Tuning a nanobody against a DUF6894 domain protein

A phenylalanine on a strand is the lone aromatic residue in this binding site. It has a glutamate as its neighbor, and nearby helices mix acidic side chains with small hydrophobic patches. The site belongs to a DUF6894 domain-containing protein from Alphaproteobacteria, and the binder is a nanobody.

The target sequence is: MARYTITISNGETAYEASDIVLPDPDLARDLAVKLAADLFSTRPGPFDASWNRCSVGVVSEEGEQVFEASAAEAALIERDIMRSSLESRADN

The starting nanobody is: QVQLVESGGGLVQAGGSLRLSCAASGRTYYLGYIGWFRQAQGKEREFVATIKRIGGEIYYTNSVKGRFTISRDDATNTVYLQMNSLKPEDTAIYYCAATTSYNENAARQLEKYSYWGQGTQVTVSS

In silico complex, binder last:
């Protein structure tokens, strides 16, 4: 178990979810891309419309950056995760 | 949970060619860049070439431009380094490496790469 911080920022304003306890950094990355996709698809706010100007990051409690992408890239990664899951079921 | 496996190294005469392969497995959709670094005996590990997973943006170190070509096969998650016009100064252990950053400023920075293969020796005789 480790503690993570997820940040979504446009350089002036940031949303931060801190003290997130998860068993590994892959789950923190999963949550980060899901939060970015939900934030920009369902209720645009300070991060509306300009996905390329927003970044998504994950930092460990030791201060290591374990993921970084634009919000637009995060949305594409989420789609890749969903496609990969479907392919795993089909290969079974 | 990413593994990188290199292949394709060997001994070649100057002017010759080799193609290196790096097969990536695991949660590869978080990898922003997959690329190559090299380390010659007695020297520090240095950046060679890298390719971005989304959009295909490519960077090379200056000494290999026009001679080396990096490419990626999305279906197999395999990155290739075609090395042509090889010189004795290209002799090194070549490492496949990957970063979870999609930021272009991280693309050439050794310390941003957290996944590494075991390396493959390339030796160019004169």
């Amino acid at each position: 178990m480790a503690r993570y911080t997820i940040t979504i920022s446009n350089g002036e304003t940031a949303y931060e979810a801190s003290d997130i306890v998860l068993p590994d950094p892959d789950l923190a990355r999963d949550l980060a891309v899901k939060l970015a996709a939900d934030l920009f698809s369902t209720r645009p706010g300070p991060f509306d419309a300009s996905w390329n100007r927003c970044s998504v990051g994950v930092v460990s409690e030791e201060g290591e950056q374990v993921f970084e992408a634009s919000a637009a890239e995060a949305a594409l990664i989420e789609r890749d995760i969903m496609r990969s899951s479907l392919e795993s079921r089909a290969d079974n | 949970q990413v593994q990188l496996v290199e292949s394709g190294g060997g001994l070649v005469q100057a002017g010759g060619s080799l193609r290196l392969s790096c097969a990536a497995s695991g949660r590869t959709y978080y990898l922003g860049y997959i690329g190559w670094f090299r380390q010659a005996q007695g020297k520090e590990r240095e950046f060679v070439a890298t390719i971005k997973r989304i959009g295909g943006e490519i960077y090379y170190t200056n000494s290999v431009k026009g001679r080396f070509t990096i490419s990626r096969d999305d279906a197999t998650n395999t990155v290739y380094l075609q090395m042509n016009s090889l010189k004795p100064e290209d002799t090194a252990i070549y490492y496949c490496a990957a970063t979870t950053s999609y930021n272009e400023n991280a693309a050439r920075q050794l310390e941003k790469y957290s996944y590494w293969g075991q390396g493959t020796q390339v030796t160019v005789s004169s």

All structures here are computed, and each effect on binding comes from a calculated interface score rather than an experiment. Residues are numbered sequentially along each chain, not by an antibody scheme.

At the start, the nanobody's CDR1 loop sets Arg27 against the target's Asp26 and Asp30, and lays Tyr29 and Tyr30 on the target's Ile77 and Ile81. In CDR2, Lys52 and Arg53 form salt bridges with the target's Glu73 and Asp80, respectively. CDR3 residues 100 to 103 run along the target strand bearing Phe67 and Glu68. Every change is made in the nanobody, and each variant is built from and compared with the working design, the top-ranked sequence up to that point.

The first variant changes tyrosine 30 to phenylalanine and isoleucine 54 to valine, and predicted binding is far weaker. Tyr30 had hydrogen-bonded to the target's Asp30, which phenylalanine has no hydroxyl to do, while Ile54 in CDR2 had rested on the target's Glu73 and Leu76. The variant cannot be placed reliably on the target, and neither change can be singled out.

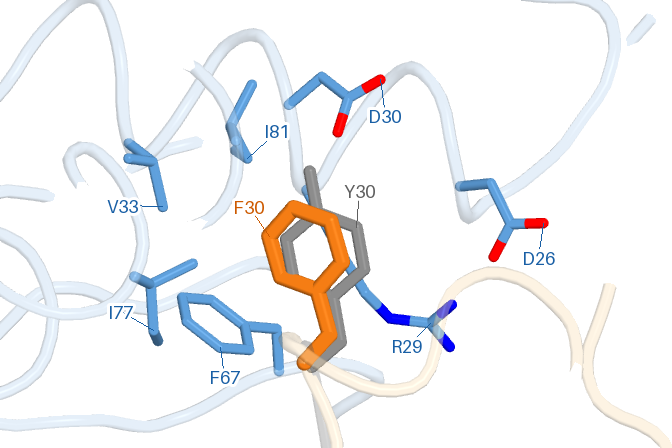
Tyrosine 30 to phenylalanine near the target's Asp30, Phe67 and Ile77, with the old side chain gray, the new one orange and target residues blue. The close-ups each come from a single predicted structure, whose polar contacts are dashed; only those that persist from model to model count as bonds in the text.

With serine 101 changed to leucine in CDR3, predicted binding is stronger. The serine's hydrogen bond to the target's Glu68 gives way to packing against Gln65 and Phe67, and the backbone of the nanobody's Tyr102 gains a hydrogen bond to Glu68. Some CDR1 contacts also shift. Covering the aromatic ring with a nonpolar side chain is probably worth more than the serine's bond. Leu101 joins the working design.

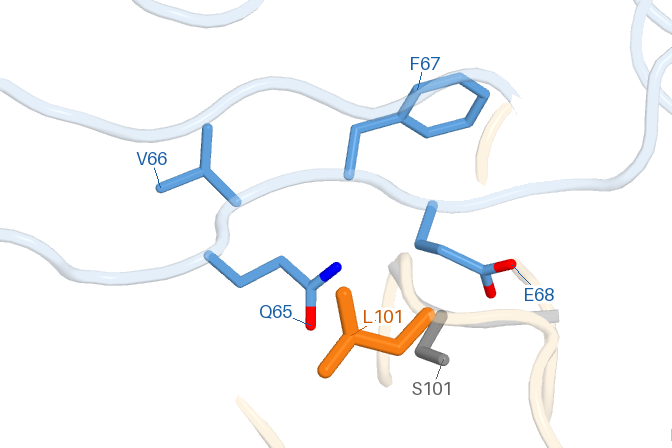
Serine 101 to leucine, beside the target's Gln65, Phe67 and Glu68.

Changing tyrosine 115 to phenylalanine is predicted to be harmless. This CDR3 tyrosine only grazes the target's Asp26 and Arg29, and phenylalanine makes no lasting contact, so the hydroxyl appears to add little. With nothing gained, Tyr115 stays.

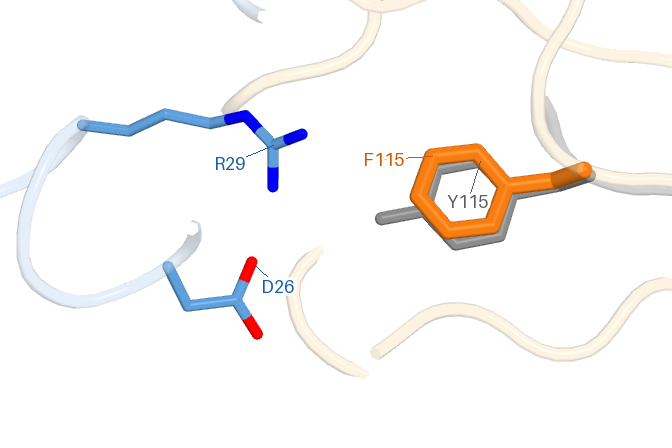
Tyrosine 115 to phenylalanine, with the target's Asp26 and Arg29.

Changing tyrosine 102 to proline is predicted to destabilize the complex severely. The CDR3 tyrosine spans the target's strand and a helix, touching Phe67, Glu68, Ala69, Glu73 and Ile77, while its backbone pairs with that of Glu68. Proline keeps only some packing on Glu68, and the nanobody's Thr100 loses its backbone bond to that residue too. Proline has neither an amide hydrogen nor an aromatic ring, so it probably undermines both pairing and packing.

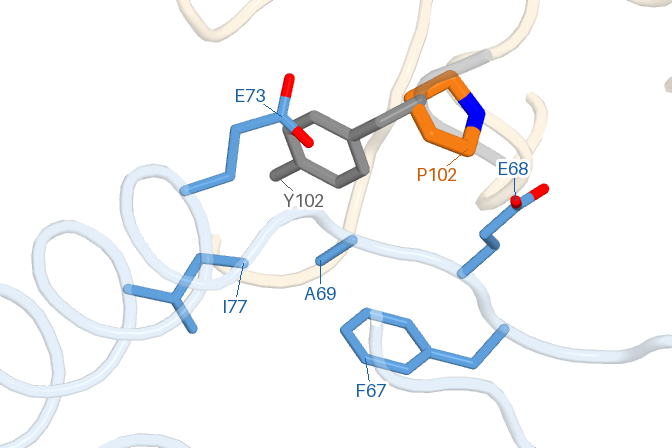
Tyrosine 102 to proline, among the target's Phe67, Glu68, Glu73 and Ile77.

A variant combining glycine 32 to alanine with lysine 52 to histidine comes out far behind in the prediction. Position 32 in CDR1 has no persistent target contact in either form. Lys52 had a salt bridge to the target's Glu73, which the shorter, mostly neutral histidine hardly reaches, and CDR3 loses backbone hydrogen bonds to the target's Glu68. The missing charge pair is a plausible cause, though alanine could also disturb the loops.

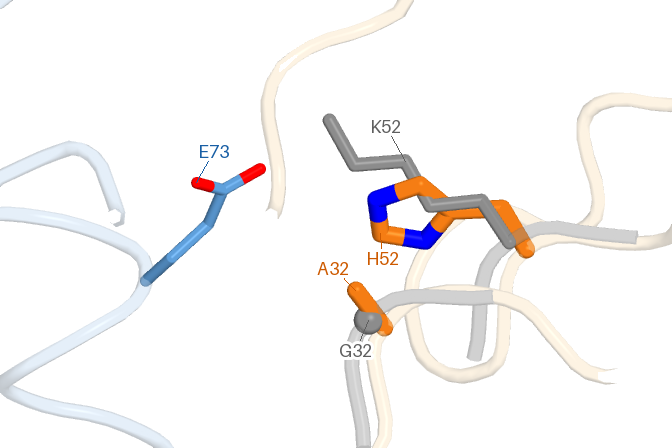
Lysine 52 to histidine and glycine 32 to alanine, with the target's Glu73.

Changing arginine 27 to serine leaves predicted binding about the same. Salt bridges to the target's Asp26 and Asp30 are replaced by a hydrogen bond to Asp26. Elsewhere, the nanobody's Tyr30 loses its bonds to the target backbone, while Tyr29 and Ile54 gain contacts. These shifts may cancel, or the salt bridges may be worth little, as is common where water competes for the charges. Arg27 is retained.

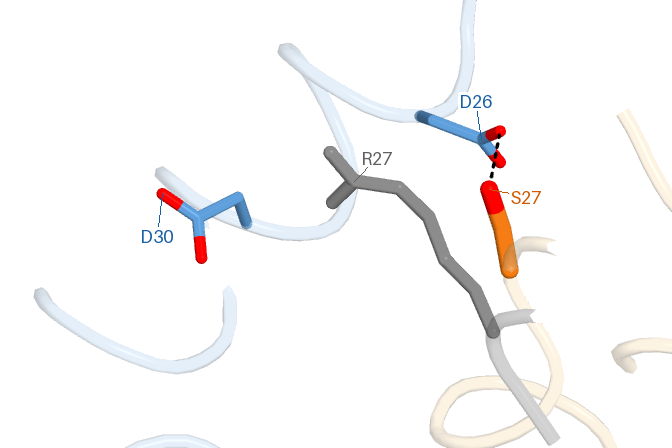
Arginine 27 to serine, next to the target's Asp26 and Asp30.

Together, tyrosine 29 to glutamine and asparagine 103 to arginine are predicted to stabilize the complex. Tyr29 had lain across the target's Asp80, Ile81 and Ser84, whereas glutamine touches only Ile81. Arg103 keeps the packing and backbone bond to the target's Glu68, and trades the asparagine's side-chain bond there for one to Gln65. The nanobody's Tyr30 and Thr100 also settle against the target's Phe67, although Arg27 loses its salt bridge to Asp26. Arginine's reach and charge may suit this acidic strand, but the benefit cannot be assigned to either change. Both enter the working design.

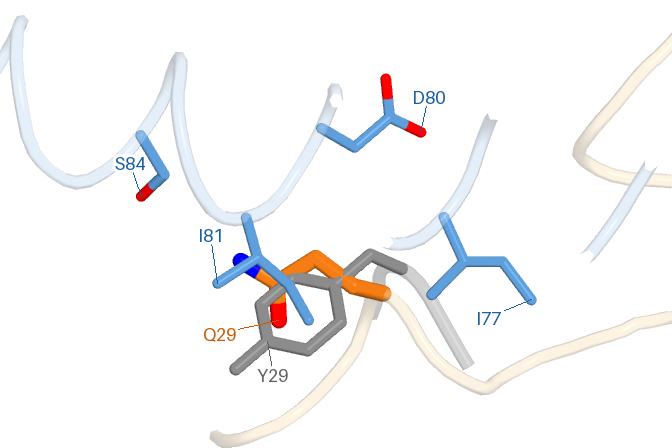
Tyrosine 29 to glutamine, near the target's Ile77, Asp80, Ile81 and Ser84.

When tyrosine 102 is changed to lysine, the variant is far inferior by the score. No dependable model of the complex emerges, so its contacts are unknown. A positive charge might seem suited to the target's Glu68 and Glu73, but a flexible chain apparently cannot replace a broad ring against Phe67, Ala69 and Ile77.

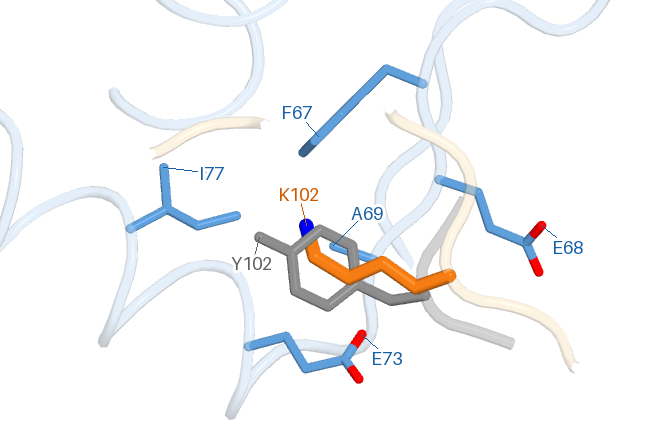
Tyrosine 102 to lysine, with the target's Phe67, Glu68, Ala69 and Glu73.

Pairing arginine 27 to valine with tyrosine 30 to arginine makes predicted binding much weaker. In the working design, Tyr30 nestles against the target's Val33, Phe67, Ile77 and Ile81, close to Arg29, and Arg27 pairs with the target's Asp30. The variant's placement is uncertain. Putting a charge into that largely hydrophobic patch is a likely problem, but the valine may contribute.

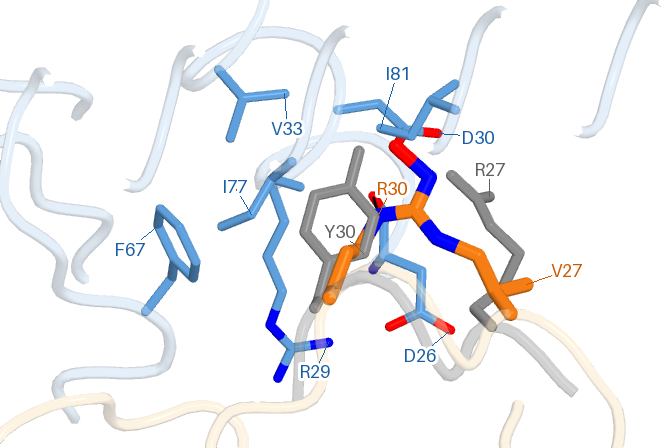
Tyrosine 30 to arginine and arginine 27 to valine, near the target's Asp26, Asp30 and Phe67.

Changing tyrosine 102 to aspartate is predicted to be very harmful. Aspartate preserves the backbone pairing with the target's Glu68, touches Ala69 and bonds to the backbone of Ser70. However, it gives up the packing on Phe67 and Ile77 and brings a negative charge close to Glu68 and Glu73. Lost packing and repulsion seem to outweigh a new salt bridge from the nanobody's Arg103 to Glu68.

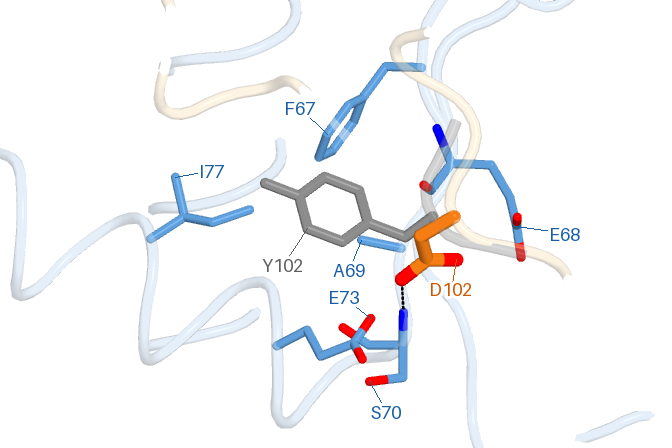
Tyrosine 102 to aspartate, among the target's Glu68, Ala69, Ser70 and Glu73.

The change of leucine 101 to isoleucine comes out about level in the prediction. Both isomers lie against the target's Gln65, Phe67 and Glu68, suggesting that nonpolar bulk matters more here than branching. The nanobody's Arg103 gains a salt bridge to Glu68 as Tyr102 loses a backbone bond to it. The working design keeps leucine.

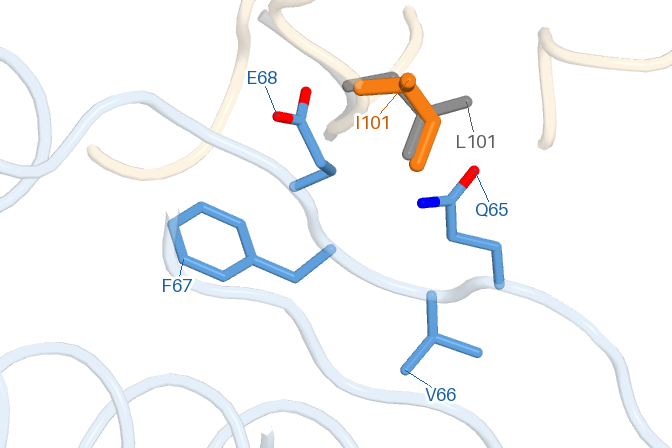
Leucine 101 to isoleucine, beside the target's Gln65, Phe67 and Glu68.

With tyrosine 115 changed to isoleucine, predicted binding is essentially unchanged. Only a glancing contact with the target's Arg29 disappears, so the interface seems not to need an aromatic ring here. The change is not carried forward.

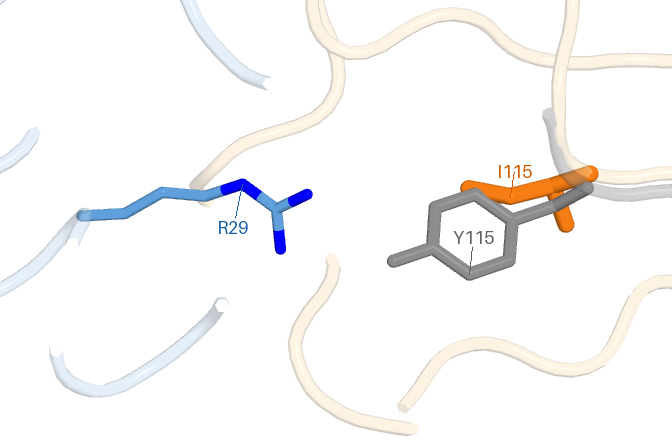
Tyrosine 115 to isoleucine, with the target's Arg29.

Changing tyrosine 115 to tryptophan gives a variant that is inferior by the score. Like tyrosine, tryptophan merely brushes the target's Arg29. Elsewhere, the nanobody's Arg103 loses its packing on the target's Glu68, and Gln29 gains a hydrogen bond to the target's Ser84. The larger ring may nudge CDR3, but the contacts offer no clear explanation.

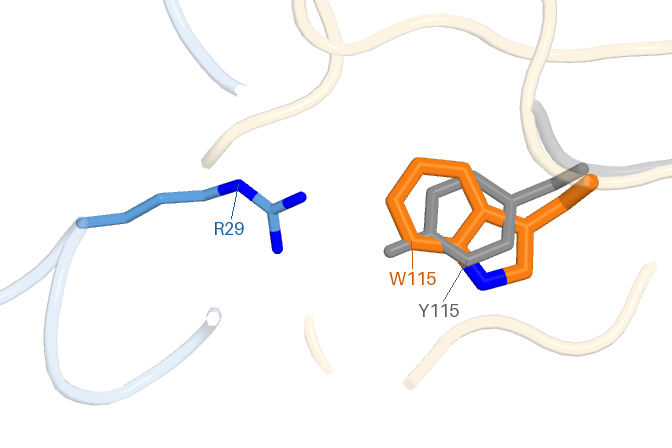
Tyrosine 115 to tryptophan, with the target's Arg29.

For tyrosine 102 to isoleucine, predicted binding is far weaker. The modelling finds no trustworthy arrangement of the two proteins. Hydrophobic character alone appears insufficient, perhaps because a short, branched side chain cannot stretch from the target's Phe67 to Glu73 and Ile77 as tyrosine does.

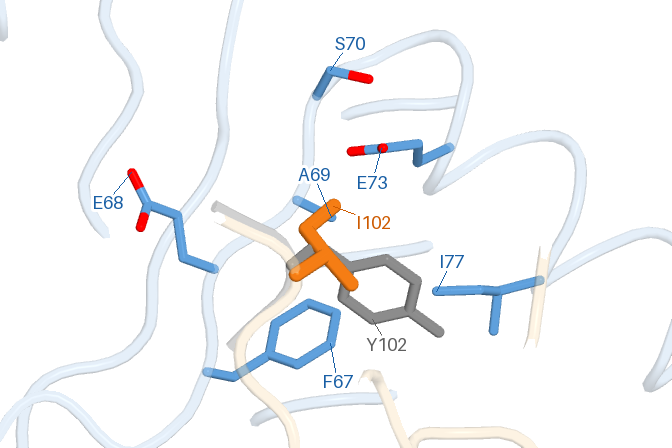
Tyrosine 102 to isoleucine, among the target's Phe67, Ala69, Glu73 and Ile77.

Changing tyrosine 30 to glycine along with arginine 53 to leucine is predicted to destabilize the complex greatly. Glycine removes the ring that sat between the target's helices, and leucine cannot form the arginine's salt bridge to the target's Asp80. Either loss could matter, and there is no reliable structure to help separate them.

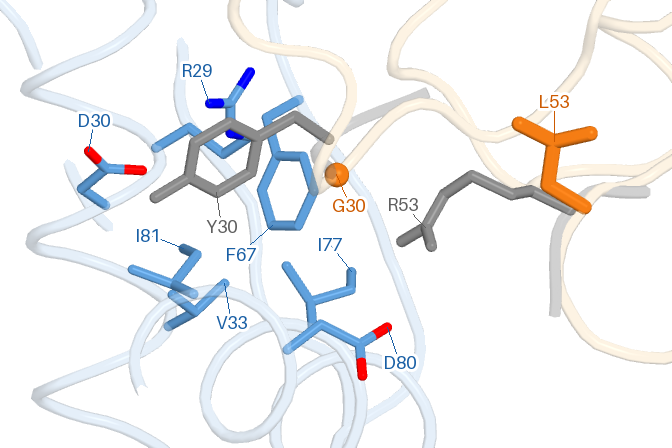
Tyrosine 30 to glycine and arginine 53 to leucine, near the target's Asp30, Ile77 and Asp80.

A variant with lysine 52 changed to tyrosine falls far behind in the prediction. The salt bridge to the target's Glu73 becomes a hydrogen bond, and the nanobody's Tyr102 and Arg103 lose backbone bonds to the target's Glu68. New polar contacts from Arg103 and Tyr115 do not compensate. The histidine variant shows similar losses, which suggests that the lysine's charge pair also helps to seat CDR3.

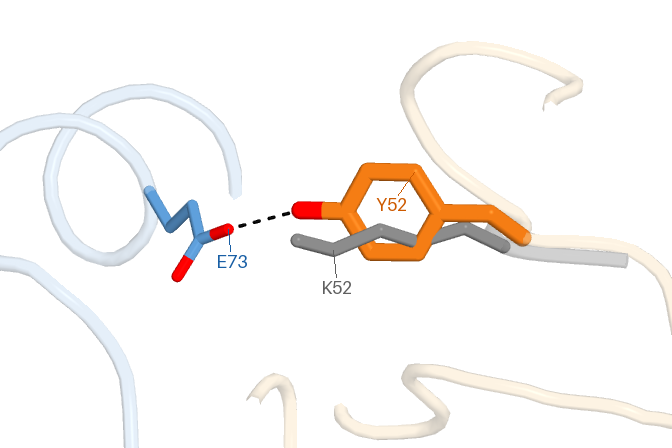
Lysine 52 to tyrosine, next to the target's Glu73.

The combination of tyrosine 30 to phenylalanine and leucine 101 to glutamate is predicted to be strongly harmful. It yields no convincing bound structure. Phenylalanine lacks the hydroxyl for bonding to the target's Asp30, while glutamate puts an acid where leucine had covered the target's Phe67 and Glu68. Both variants containing Phe30 fare badly, which hints that the hydroxyl matters, but neither tests it alone.

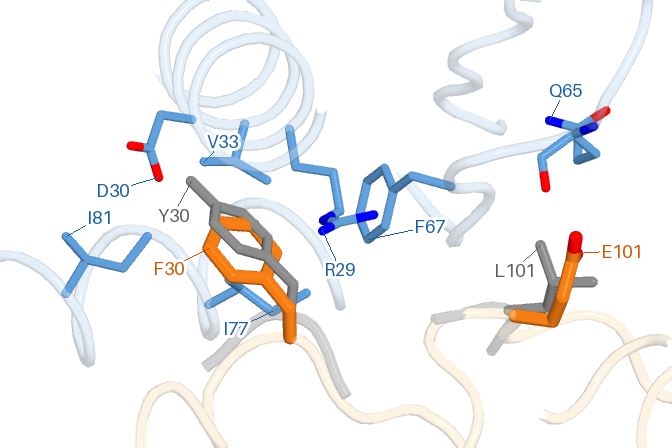
Tyrosine 30 to phenylalanine and leucine 101 to glutamate, with the target's Asp30, Phe67 and Glu68.

Changing threonine 100 to alanine and tyrosine 115 to glutamate is predicted to be harmless overall. Alanine loses the threonine's contact with the target's Arg29 and its bond to the Val66 backbone, but still touches Phe67 and pairs with the Glu68 backbone. The nanobody's Glu115 forms no stable contact. Unless the changes offset each other, position 100 seems to act mainly through its backbone. Neither is adopted.

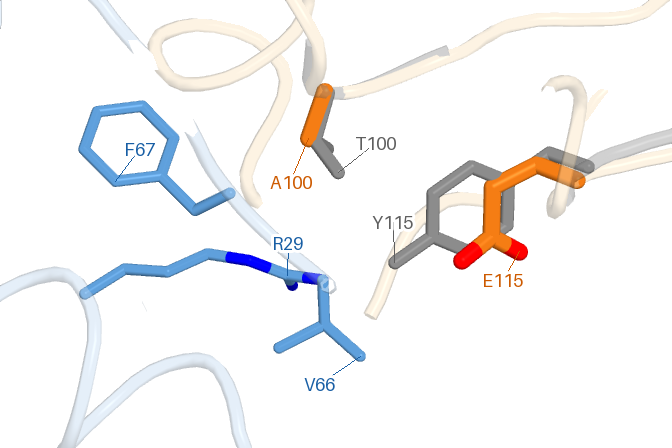
Threonine 100 to alanine and tyrosine 115 to glutamate, near the target's Arg29, Val66 and Phe67.

With arginine 27 changed to tyrosine, predicted binding is weaker. Tyrosine still leans on the target's Asp26, but the salt bridge to Asp30 is gone. Since serine is tolerated in an earlier working design, charge alone is an unlikely explanation. The difference may be that serine keeps a polar bond to this acidic patch and tyrosine does not.

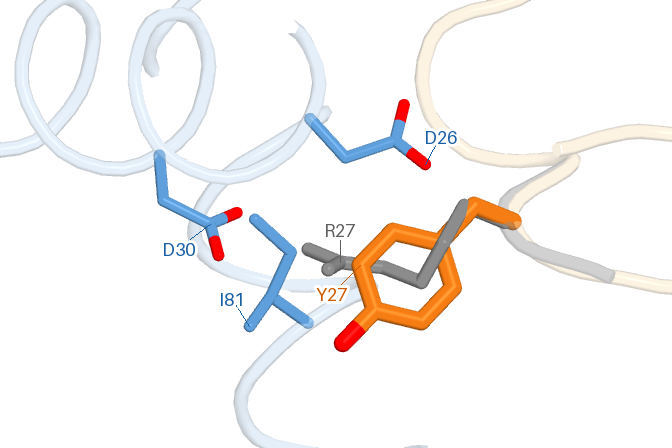
Arginine 27 to tyrosine, with the target's Asp26, Asp30 and Ile81.

The best design overall carries serine 101 to leucine, tyrosine 29 to glutamine and asparagine 103 to arginine. It is far superior to the starting nanobody by the score, and its interface is predicted with moderate confidence.

Its sequence is: QVQLVESGGGLVQAGGSLRLSCAASGRTQYLGYIGWFRQAQGKEREFVATIKRIGGEIYYTNSVKGRFTISRDDATNTVYLQMNSLKPEDTAIYYCAATTLYRENAARQLEKYSYWGQGTQVTVSS

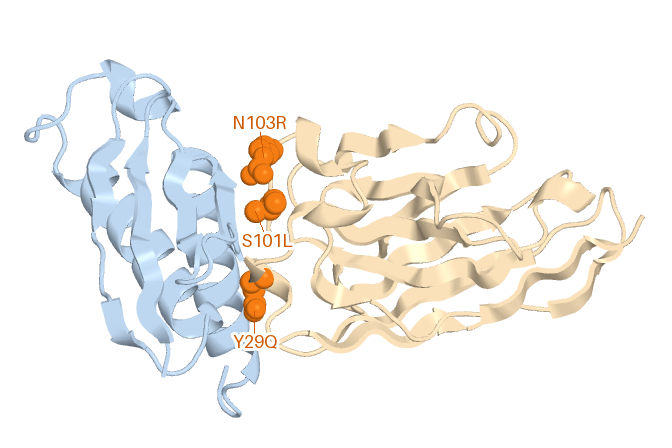
The whole final complex, with the target pale blue, the nanobody pale orange and the side chains that differ from the start as orange spheres.

Against this target, the predictions favor a CDR3 whose backbone pairs with the strand at Glu68 and whose side chains cover Phe67. The nanobody's Tyr102 is central, since proline, lysine, aspartate and isoleucine all fall far short of it. Position 101 does well with leucine or isoleucine, and position 52 with a lysine facing the target's Glu73. On the evidence of paired changes only, the predictions also favor Arg103 together with Gln29, and keeping Tyr30, whose ring meets the hydrophobic patch while it hydrogen-bonds to the target's Asp30.

The edges of the modelled interface allow more freedom. Nanobody position 27 accepts arginine or serine, position 115 takes several side chains, and position 100 appears to tolerate alanine. The predictions argue against tyrosine at 27, tryptophan at 115, giving up the lysine at 52, and placing a proline or an acid in the middle of the CDR3 stretch that runs beside the target's Glu68.